The target, a MarR family transcriptional regulator from Eubacteriales, had this sequence: MFNNKIFRNTQSYLEKVLKAYDLSSGTYPYLFILEKNEGISQIQISKEIGNDKAMSARTINKLIEGDFVYRKQDEKDCRAYKLYLTPKAKEIIPEIHEEIQFVINLITEDLSEEEKSATMESLKKIFERTQSLRKMEEL

The starting design, a 76-residue minibinder, had this one: MSEEEREEAKEELEEEAWTTAVLFLLRALQFAEKVKEYRERGEYDKPYRRSLRRFIAYARLSIEIYEDYLEEIERI

In silico complex, binder last:
Amino acid sequence: MFNNKIFRNTQSYLEKVLKAYDLSSGTYPYLFILEKNEGISQIQISKEIGNDKAMSARTINKLIEGDFVYRKQDEKDCRAYKLYLTPKAKEIIPEIHEEIQFVINLITEDLSEEEKSATMESLKKIFERTQSLRKMEEL
Amino acid sequence: MSEEEREEAKEELEEEAWTTAVLFLLRALQFAEKVKEYRERGEYDKPYRRSLRRFIAYARLSIEIYEDYLEEIERI
């Protein structure tokens, strides 16, 4: 009964987990990208997420106000900013990973390792086809 | 690092790879649902295109994150 309730409300529960850290499904992806790519430009992280410039600026400002992110002016381009994680963010991110891991494992526990691999391979094929179509449009 | 410690590190990264990829996939699916709703209403203007762009972006991130973890695991 309660497992079924968690499964049906997974997105709501994930938002609840993130909210406890003053984060949301819209802000957390920025932290993850920064975890792997500190010093990425504000313009580039916006492109990675697929948000427009204004939405990314608002999101980044929320993360700065929450003391998750700080920015530095690019040494070679004063109009550009590079983004970095604060010590607070670096301490919290592992905790968030563990909580997310618990929820995701519950909703995927019936999948075999072969099914997990097949899922990711299928998504990769779909995405590669999408990229090919976008590249043709730019030419 | 002992063989046991090496195997534990691999297992931890494999689980993190899966759970993080699924997290971004769930985000992509939220926008996929919006795209479906717009198509059912026959709406193909700016909000539709924005939702489609975000679906593609998060689906790509899910895949790239998973592959980055797999590369890290190979180095252990």
């Amino acid at each position: 009964m309660f497992n079924n309730k968690i499964f049906r409300n997974t997105q709501s529960y994930l938002e609840k987990v993130l909210k406890a850290y003053d984060l949301s499904s819209g802000t957390y992806p920025y932290l993850f990208i920064l975890e792997k790519n500190e010093g990425i430009s504000q313009i580039q992280i916006s492109k990675e997420i697929g948000n427009d410039k204004a939405m990314s600026a608002r999101t980044i400002n929320k993360l700065i106000e929450g003391d998750f992110v700080y920015r530095k002016q690019d040494e070679k381009d004063c109009r550009a900013y590079k983004l970095y994680l604060t010590p607070k963010a670096k301490e919290i991110i592992p905790e968030i990973h563990e909580e997310i891991q618990f929820v995701i494992n519950l909703i995927t526990e019936d999948l075999s390792e072969e099914e997990k691999s097949a899922t990711m391979e299928s998504l990769k094929k779909i995405f590669e086809r999408t990229q090919s179509l976008r590249k043709m449009e730019e030419l | 690092m002992s063989e046991e410690e090496r195997e534990e590190a691999k297992e931890e990264l494999e689980e993190e790879a899966w759970t993080t990829a699924v997290l971004f996939l769930l985000r992509a699916l939220q926008f996929a649902e919006k795209v479906k709703e717009y198509r059912e209403r026959g709406e193909y203007d700016k909000p539709y295109r924005r939702s489609l762009r975000r679906f593609i972006a998060y689906a790509r991130l899910s895949i790239e994150i998973y592959e980055d973890y797999l590369e890290e695991i190979e180095r252990i």

The site was largely helical. The binder's first helix lay across target residues including Phe32, Ile104 and Met120, while its second reached Glu48, Ile49, Lys124 and Phe127. Nothing was tested at the bench, so every structure and every change in binding is a model's prediction. Each mutant was compared with the parent, the best design up to that point. Throughout, mutated residues are the binder's, and the partners they touch are the target's.

We began with Phe24→Arg and Arg54→Ser. Phe24 had rested on target Pro29 and Phe32, and Arg54 had hydrogen-bonded to Asn51. Relative to the parent, this mutant was predicted to bind far worse. It had no reliable placement on the target. A charge on a nonpolar patch may have been costly, as may the missing hydrogen bond.

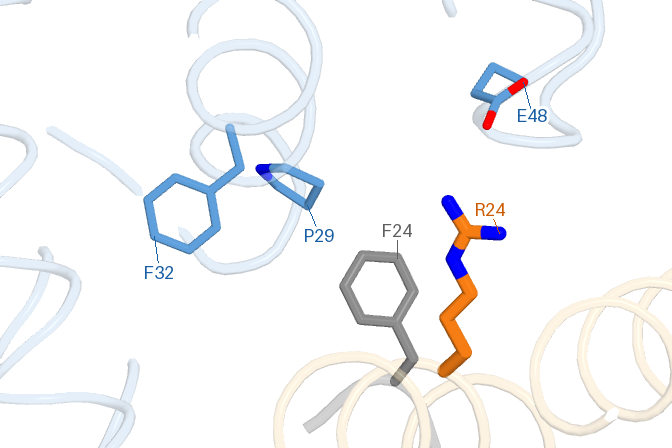
Phe24→Arg near target Pro29, Phe32 and Glu48, with the old side chain gray, the new one orange and target residues blue. Dashes in these pictures mark polar contacts in a single prediction; a bond that most other predictions lack is treated as absent in the text.

Next came Glu15→Asp, Tyr58→Leu and Ile65→Val. Glu15 had touched target Gln101 and hydrogen-bonded to Asn105, Tyr58 had covered Pro29 and Ile49, and Ile65 had met Phe32. The modelled complex seemed more loosely bound. Val65 kept its partner, but Asp15 and Leu58 only grazed the surface, suggesting too little reach.

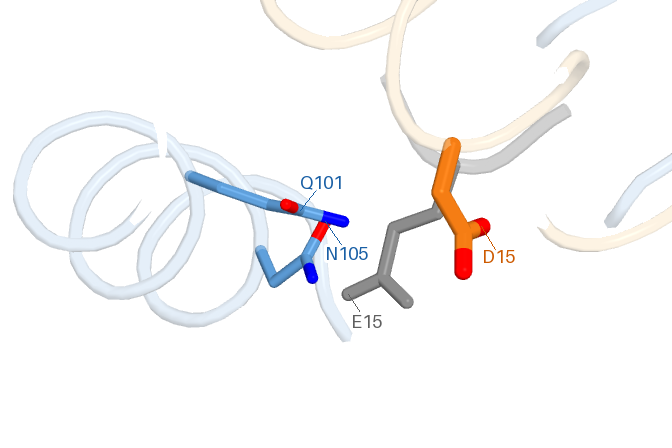
Glu15→Asp beside target Gln101 and Asn105.

Lys36→Arg and Ala59→Leu changed two residues with no lasting hold on the target. Predicted binding moved upward, and this became the parent. Arg36 remained unengaged, while Leu59 reached target Phe127. Added nonpolar surface against that ring was the likelier explanation, though neither mutation was tried alone.

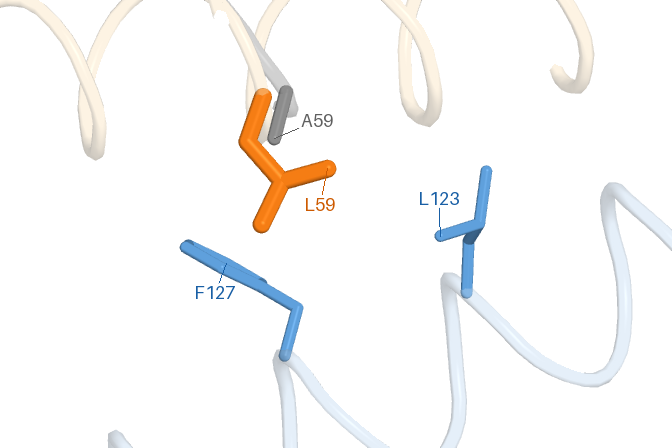
Ala59→Leu with target Leu123 and Phe127.

Thr20→Trp and Leu59→Ile replaced residues lying against target Phe32 and Phe127, respectively. Mutant and parent were expected to bind about equally, so the parent stayed. Ile59 still met Phe127, and Trp20 spread over Tyr28, Phe32, His97 and Ile100. Broader contact brought no evident predicted gain.

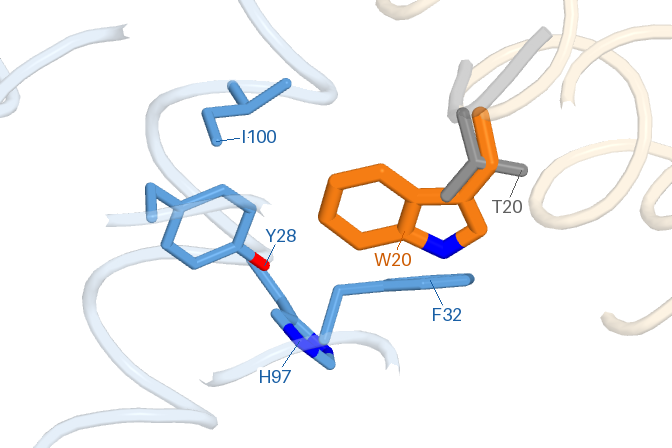
Thr20→Trp among target Tyr28, Phe32, His97 and Ile100.

Then we had Glu16→Trp, Leu26→Phe, Ile56→Leu and Leu59→Gln. Glu16 had been free, Leu26 had brushed target residues including Thr10 and Ile107, and Phe127 had been touched lightly by Ile56 and more fully by Leu59. The computed outcome was negative for binding. Trp16 found Phe32 and His97, Phe26 found Phe7, Thr10 and Ile107, and Leu56 found Arg134. Gln59 put a polar amide against Phe127, perhaps offsetting those additions.

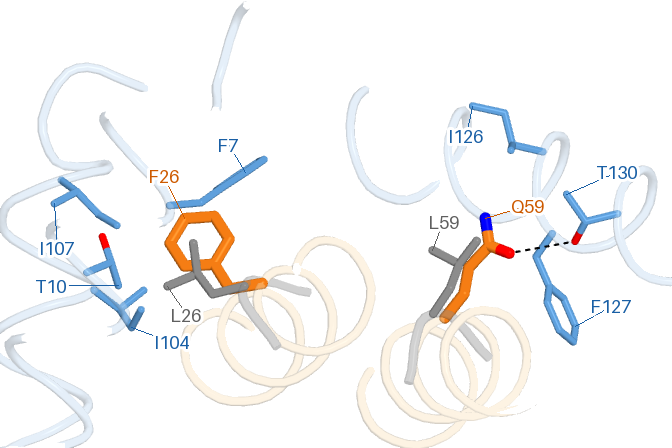
Leu26→Phe and Leu59→Gln, with target residues including Phe7, Thr10, Ile107 and Phe127.

Phe24→Tyr, Arg27→Gln and Tyr58→Glu came together. Both rings had touched target Pro29, Phe24 also meeting Phe32 and Tyr58 meeting Ile49, while Arg27 had hydrogen-bonded to Ser25. The model suggested this mutant bound worse than its parent. Gln27 bonded to Gln11 instead, Tyr24 made only glancing contact, and Glu58 let go. That nonpolar patch apparently disfavored the added polarity.

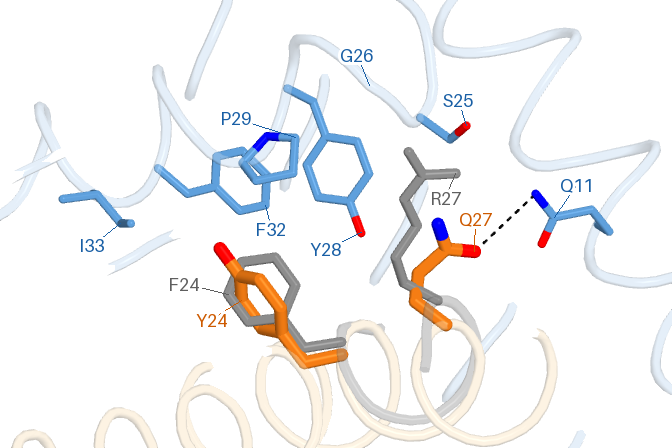
Arg27→Gln and Phe24→Tyr near target Gln11, Ser25, Pro29 and Phe32.

Leu26→Gln, Arg27→Thr and Leu59→Met altered a light contact around target Leu14 and Ile107, the bonds to Ser25, and the contact with Phe127. The predicted complex seemed far more loosely bound. No dependable arrangement emerged, so the cause was uncertain, but polarity at 26 and lost reach at 27 were both candidates.

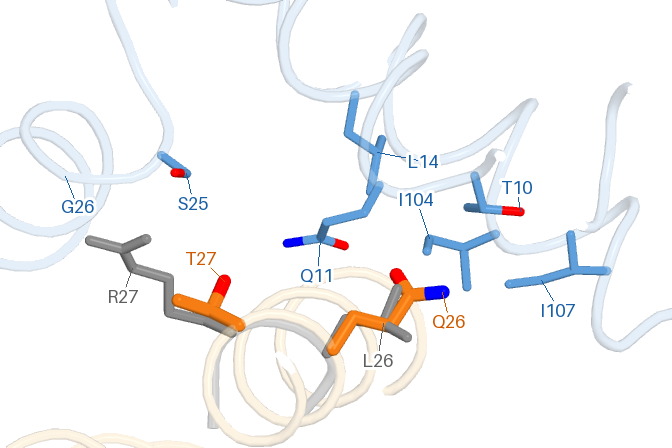
Arg27→Thr and Leu26→Gln laid onto the parent's pose, near target Leu14, Ser25 and Ile107.

Next were Arg50→Leu and Ile63→Val. Arg50 had lacked a regular partner, and Ile63 had sat against target Leu123, Lys124 and Phe127. The direction for predicted binding was upward, and both mutations were carried forward. Leu50 found Met55, while Val63 gave up Phe127. Binder Ile56 now settled on that ring and binder Leu59 reached Leu123, so a new nonpolar contact and a closer fit may both have helped.

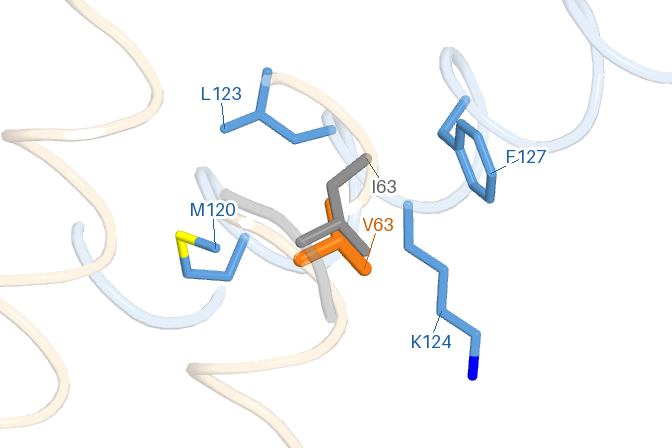
Ile63→Val beside target Met120, Leu123, Lys124 and Phe127.

Glu16→Leu, Thr19→Ser and Tyr58→His followed. In this parent, Glu16 touched target His97, Thr19 touched His97, Ile100, Gln101 and Ile104, and Tyr58 touched Pro29 and Ile49. Set against it, the mutant was predicted to bind tighter and took its place. Leu16 stayed on His97, and Ser19 kept Gln101 and Ile104. His58 lay on Ile49 and hydrogen-bonded to its backbone. Binder Leu23 and Leu61 gained Phe32 and Ile33, respectively, hinting that the smaller side chains let the helices settle.

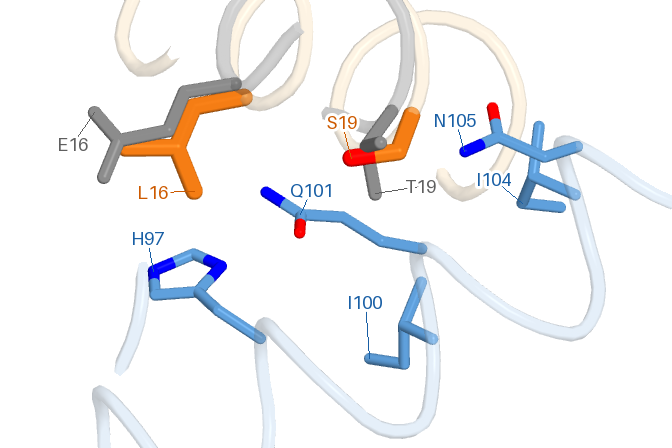
Thr19→Ser and Glu16→Leu near target His97, Ile100, Gln101 and Ile104.

We then saw Phe24→Ile, Arg36→Pro and Ala57→Glu. Phe24 had covered target Pro29 and Phe32, Arg36 had been free, and Ala57 had met Ile49. The computed outcome was strongly negative for binding. Ile24 lost Phe32, and Glu57 traded Ile49 for Gly50 and a salt bridge to Arg134. Pro36 touched nothing consistently, but proline may have disrupted the first helix.

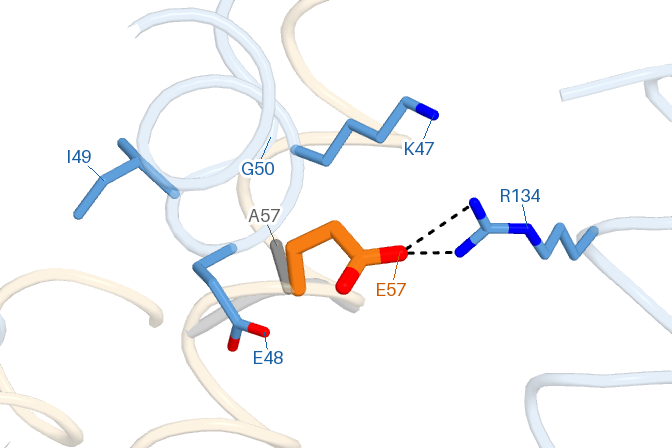
Ala57→Glu near target Ile49, Gly50 and Arg134.

Trp18→Tyr and Ser19→His changed neighbors. Trp18 had hydrogen-bonded to target Thr108 while also contacting Leu111, Lys116 and Met120, and Ser19 had touched Gln101 and Ile104. Relative to the parent, predicted binding was far worse. Tyr18 lost Leu111 and the hydrogen bond, although His19 gained a bond to Asn105. The smaller ring probably filled tryptophan's place poorly, and histidine may have crowded its own.

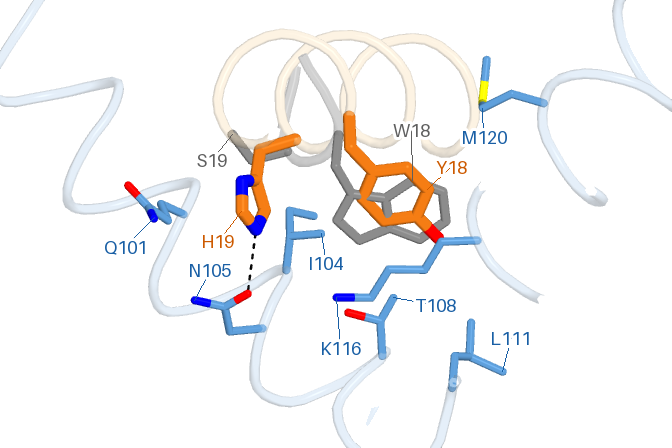
Trp18→Tyr and Ser19→His with target Asn105, Thr108, Leu111 and Met120.

Ser19→Phe was paired with Gln30→Ile. The serine had faced target Gln101 and Ile104, the glutamine Phe7 and Gln11. With these, the modelled complex seemed much looser. Phe19 added His97 and Ile100, and Ile30 kept only Gln11. Binder Leu16 and Leu23 lost His97 and Phe32, respectively, as though bulk at 19 had lifted the helix.

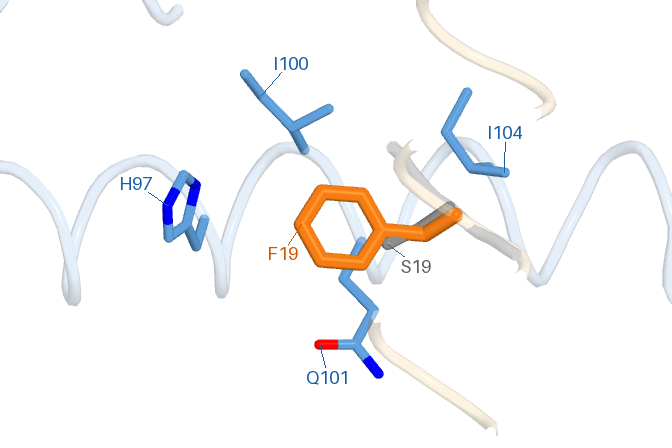
Ser19→Phe among target His97, Ile100, Gln101 and Ile104.

Then came Leu16→Ala and Arg60→Glu. Leu16 had rested on target His97. Arg60 had touched Phe127 and held Glu48 by a salt bridge and a backbone hydrogen bond. Predicted binding went downward. Ala16 merely skimmed Gln101. Glu60 bonded to Gln131 and paired with Arg134, but binder Leu59 lost Leu123 and Phe127. The new polar partners apparently did not repay those losses.

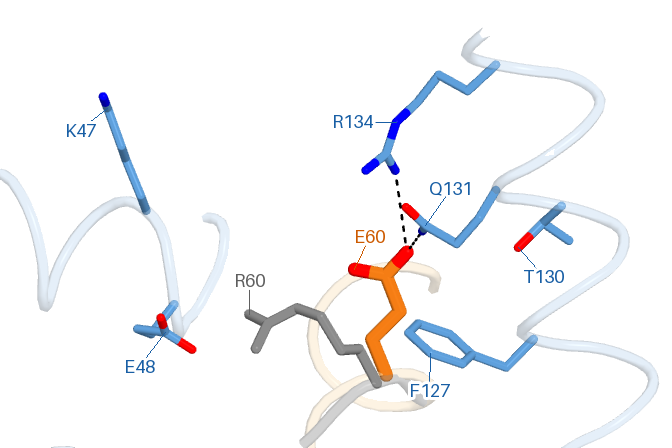
Arg60→Glu with target Glu48, Phe127, Gln131 and Arg134.

Trp18→Phe, Leu23→Met and Leu26→Met all lay in the first helix. Trp18 had occupied its site by target Thr108, Leu23 had met Tyr28, Phe32 and Ile100, and Leu26 had met Phe7. Of mutant and parent, the mutant was expected to bind far more weakly. The binder shifted, with Phe18 disengaged, Met23 on Tyr13 and Leu106, and Met26 on Phe102 and Leu106. Nonpolar character alone seemed insufficient without the original shapes.

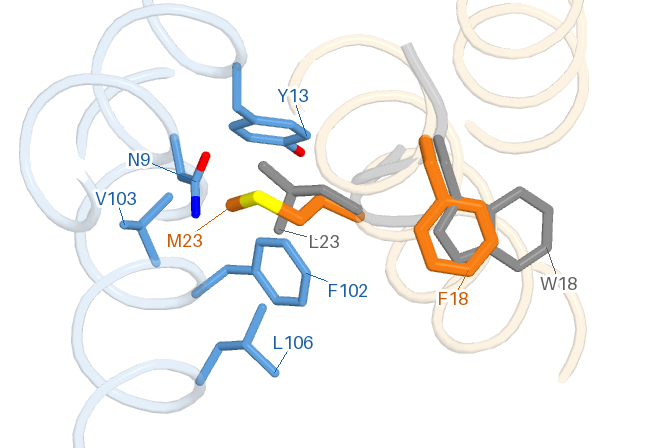
Leu23→Met and Trp18→Phe, with the old binder laid onto the new pose, near target Tyr13, Phe102 and Leu106.

Leu26→Gln returned, now with Ser62→Gln. Leu26 had leaned on target Phe7, and Ser62 had just brushed Met120. The computed result was strongly negative for binding. Again the model could not place the binder convincingly. Two such results with Gln26 suggested that this position needed to stay nonpolar, although crowding at 62 remained possible.

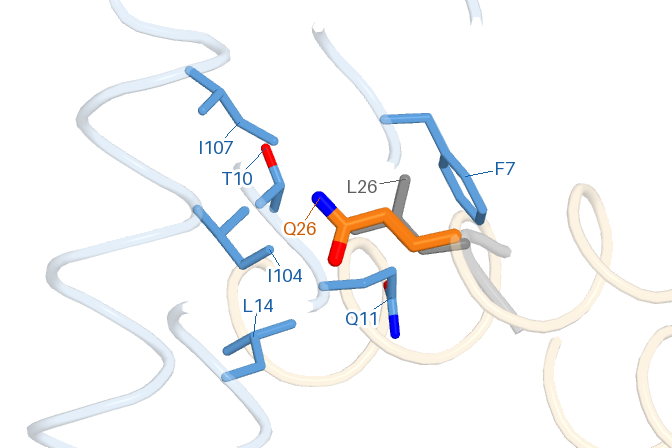
Leu26→Gln laid onto the parent's pose, near target Phe7, Leu14 and Ile107.

Arg27→Met, Glu33→Leu, His58→Asn and Glu67→Arg followed. Arg27 and His58 had bonded to the target backbone at Ser25 and Ile49, Glu33 had grazed Asn4, and Glu67 had formed a salt bridge with Lys124. This mutant was predicted to bind worse than the parent. Met27 touched Ser25 and Pro29 without bonding, Asn58 hardly reached Ile49, and Leu33 and Arg67 were unengaged. Losing those polar links probably mattered, and Lys124 may have repelled Arg67.

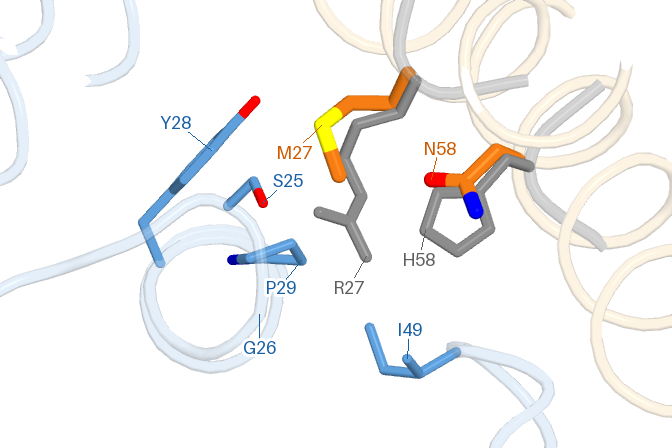
Arg27→Met and His58→Asn near target Ser25, Pro29 and Ile49.

Another mutant combined Glu15→Asn, Gln30→Gly, Ile65→Thr and Ile76→Leu. Glu15 had skimmed target Gln101, Gln30 had touched Phe7 and Gln11, and neither isoleucine had a steady partner. The modelled complex seemed more tightly bound, and all four were kept. Asn15 still skimmed Gln101, and the other three made no lasting contact. Binder Phe24 lost Pro29, and binder His58 lost its hydrogen bond. The contacts did not explain this gain.

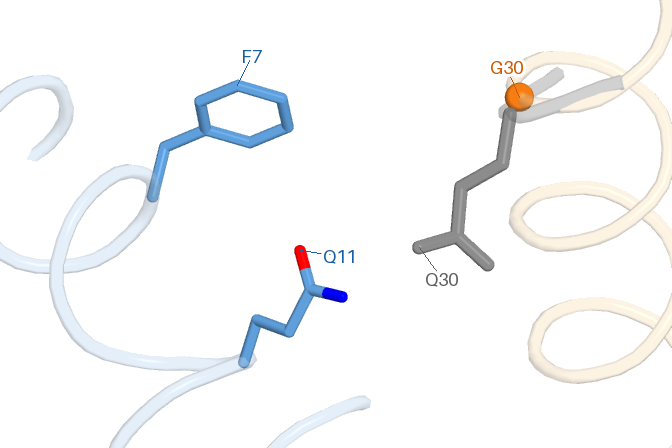
Gln30→Gly beside target Phe7 and Gln11.

That mutant was the best overall, with a confidently modelled interface and far better predicted binding than the start. Its sequence was: MSEEEREEAKEELENLAWSTAVLFLLRALGFAEKVREYRERGEYDKPYRLSLRRFIAHLRLSVETYEDYLEEIERL

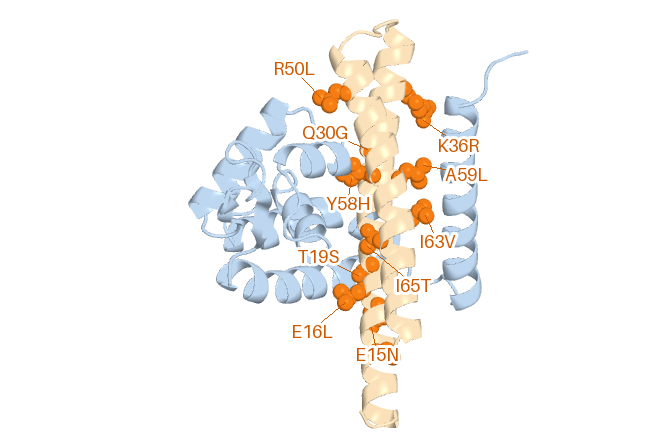
The final complex, with the target pale blue, the binder pale orange and side chains differing from the start as orange spheres.

So what did this target want? Mutations always came in groups, which left individual preferences as inferences. On the binder's first helix, the predictions favored Trp18 against target Thr108 and Met120, Leu23 and Phe24 against Phe32, and Arg27 bonding to the backbone of Ser25. They also favored leucine at 16 and 26 and a small side chain at 19.

On the second helix, they favored Leu50 on target Met55, His58 on Ile49, leucine or isoleucine at 59 on Phe127, and a compact Val63 on Leu123. Complementary charges completed the interface, with binder Arg60 facing target Glu48 and binder Glu67 facing target Lys124.

The predictions argued against replacing binder Trp18 or Phe24, putting a ring at 19 or glutamine at 26, reversing either of those charges, and introducing proline within a helix. Fit appeared to matter more than simply touching more of the target.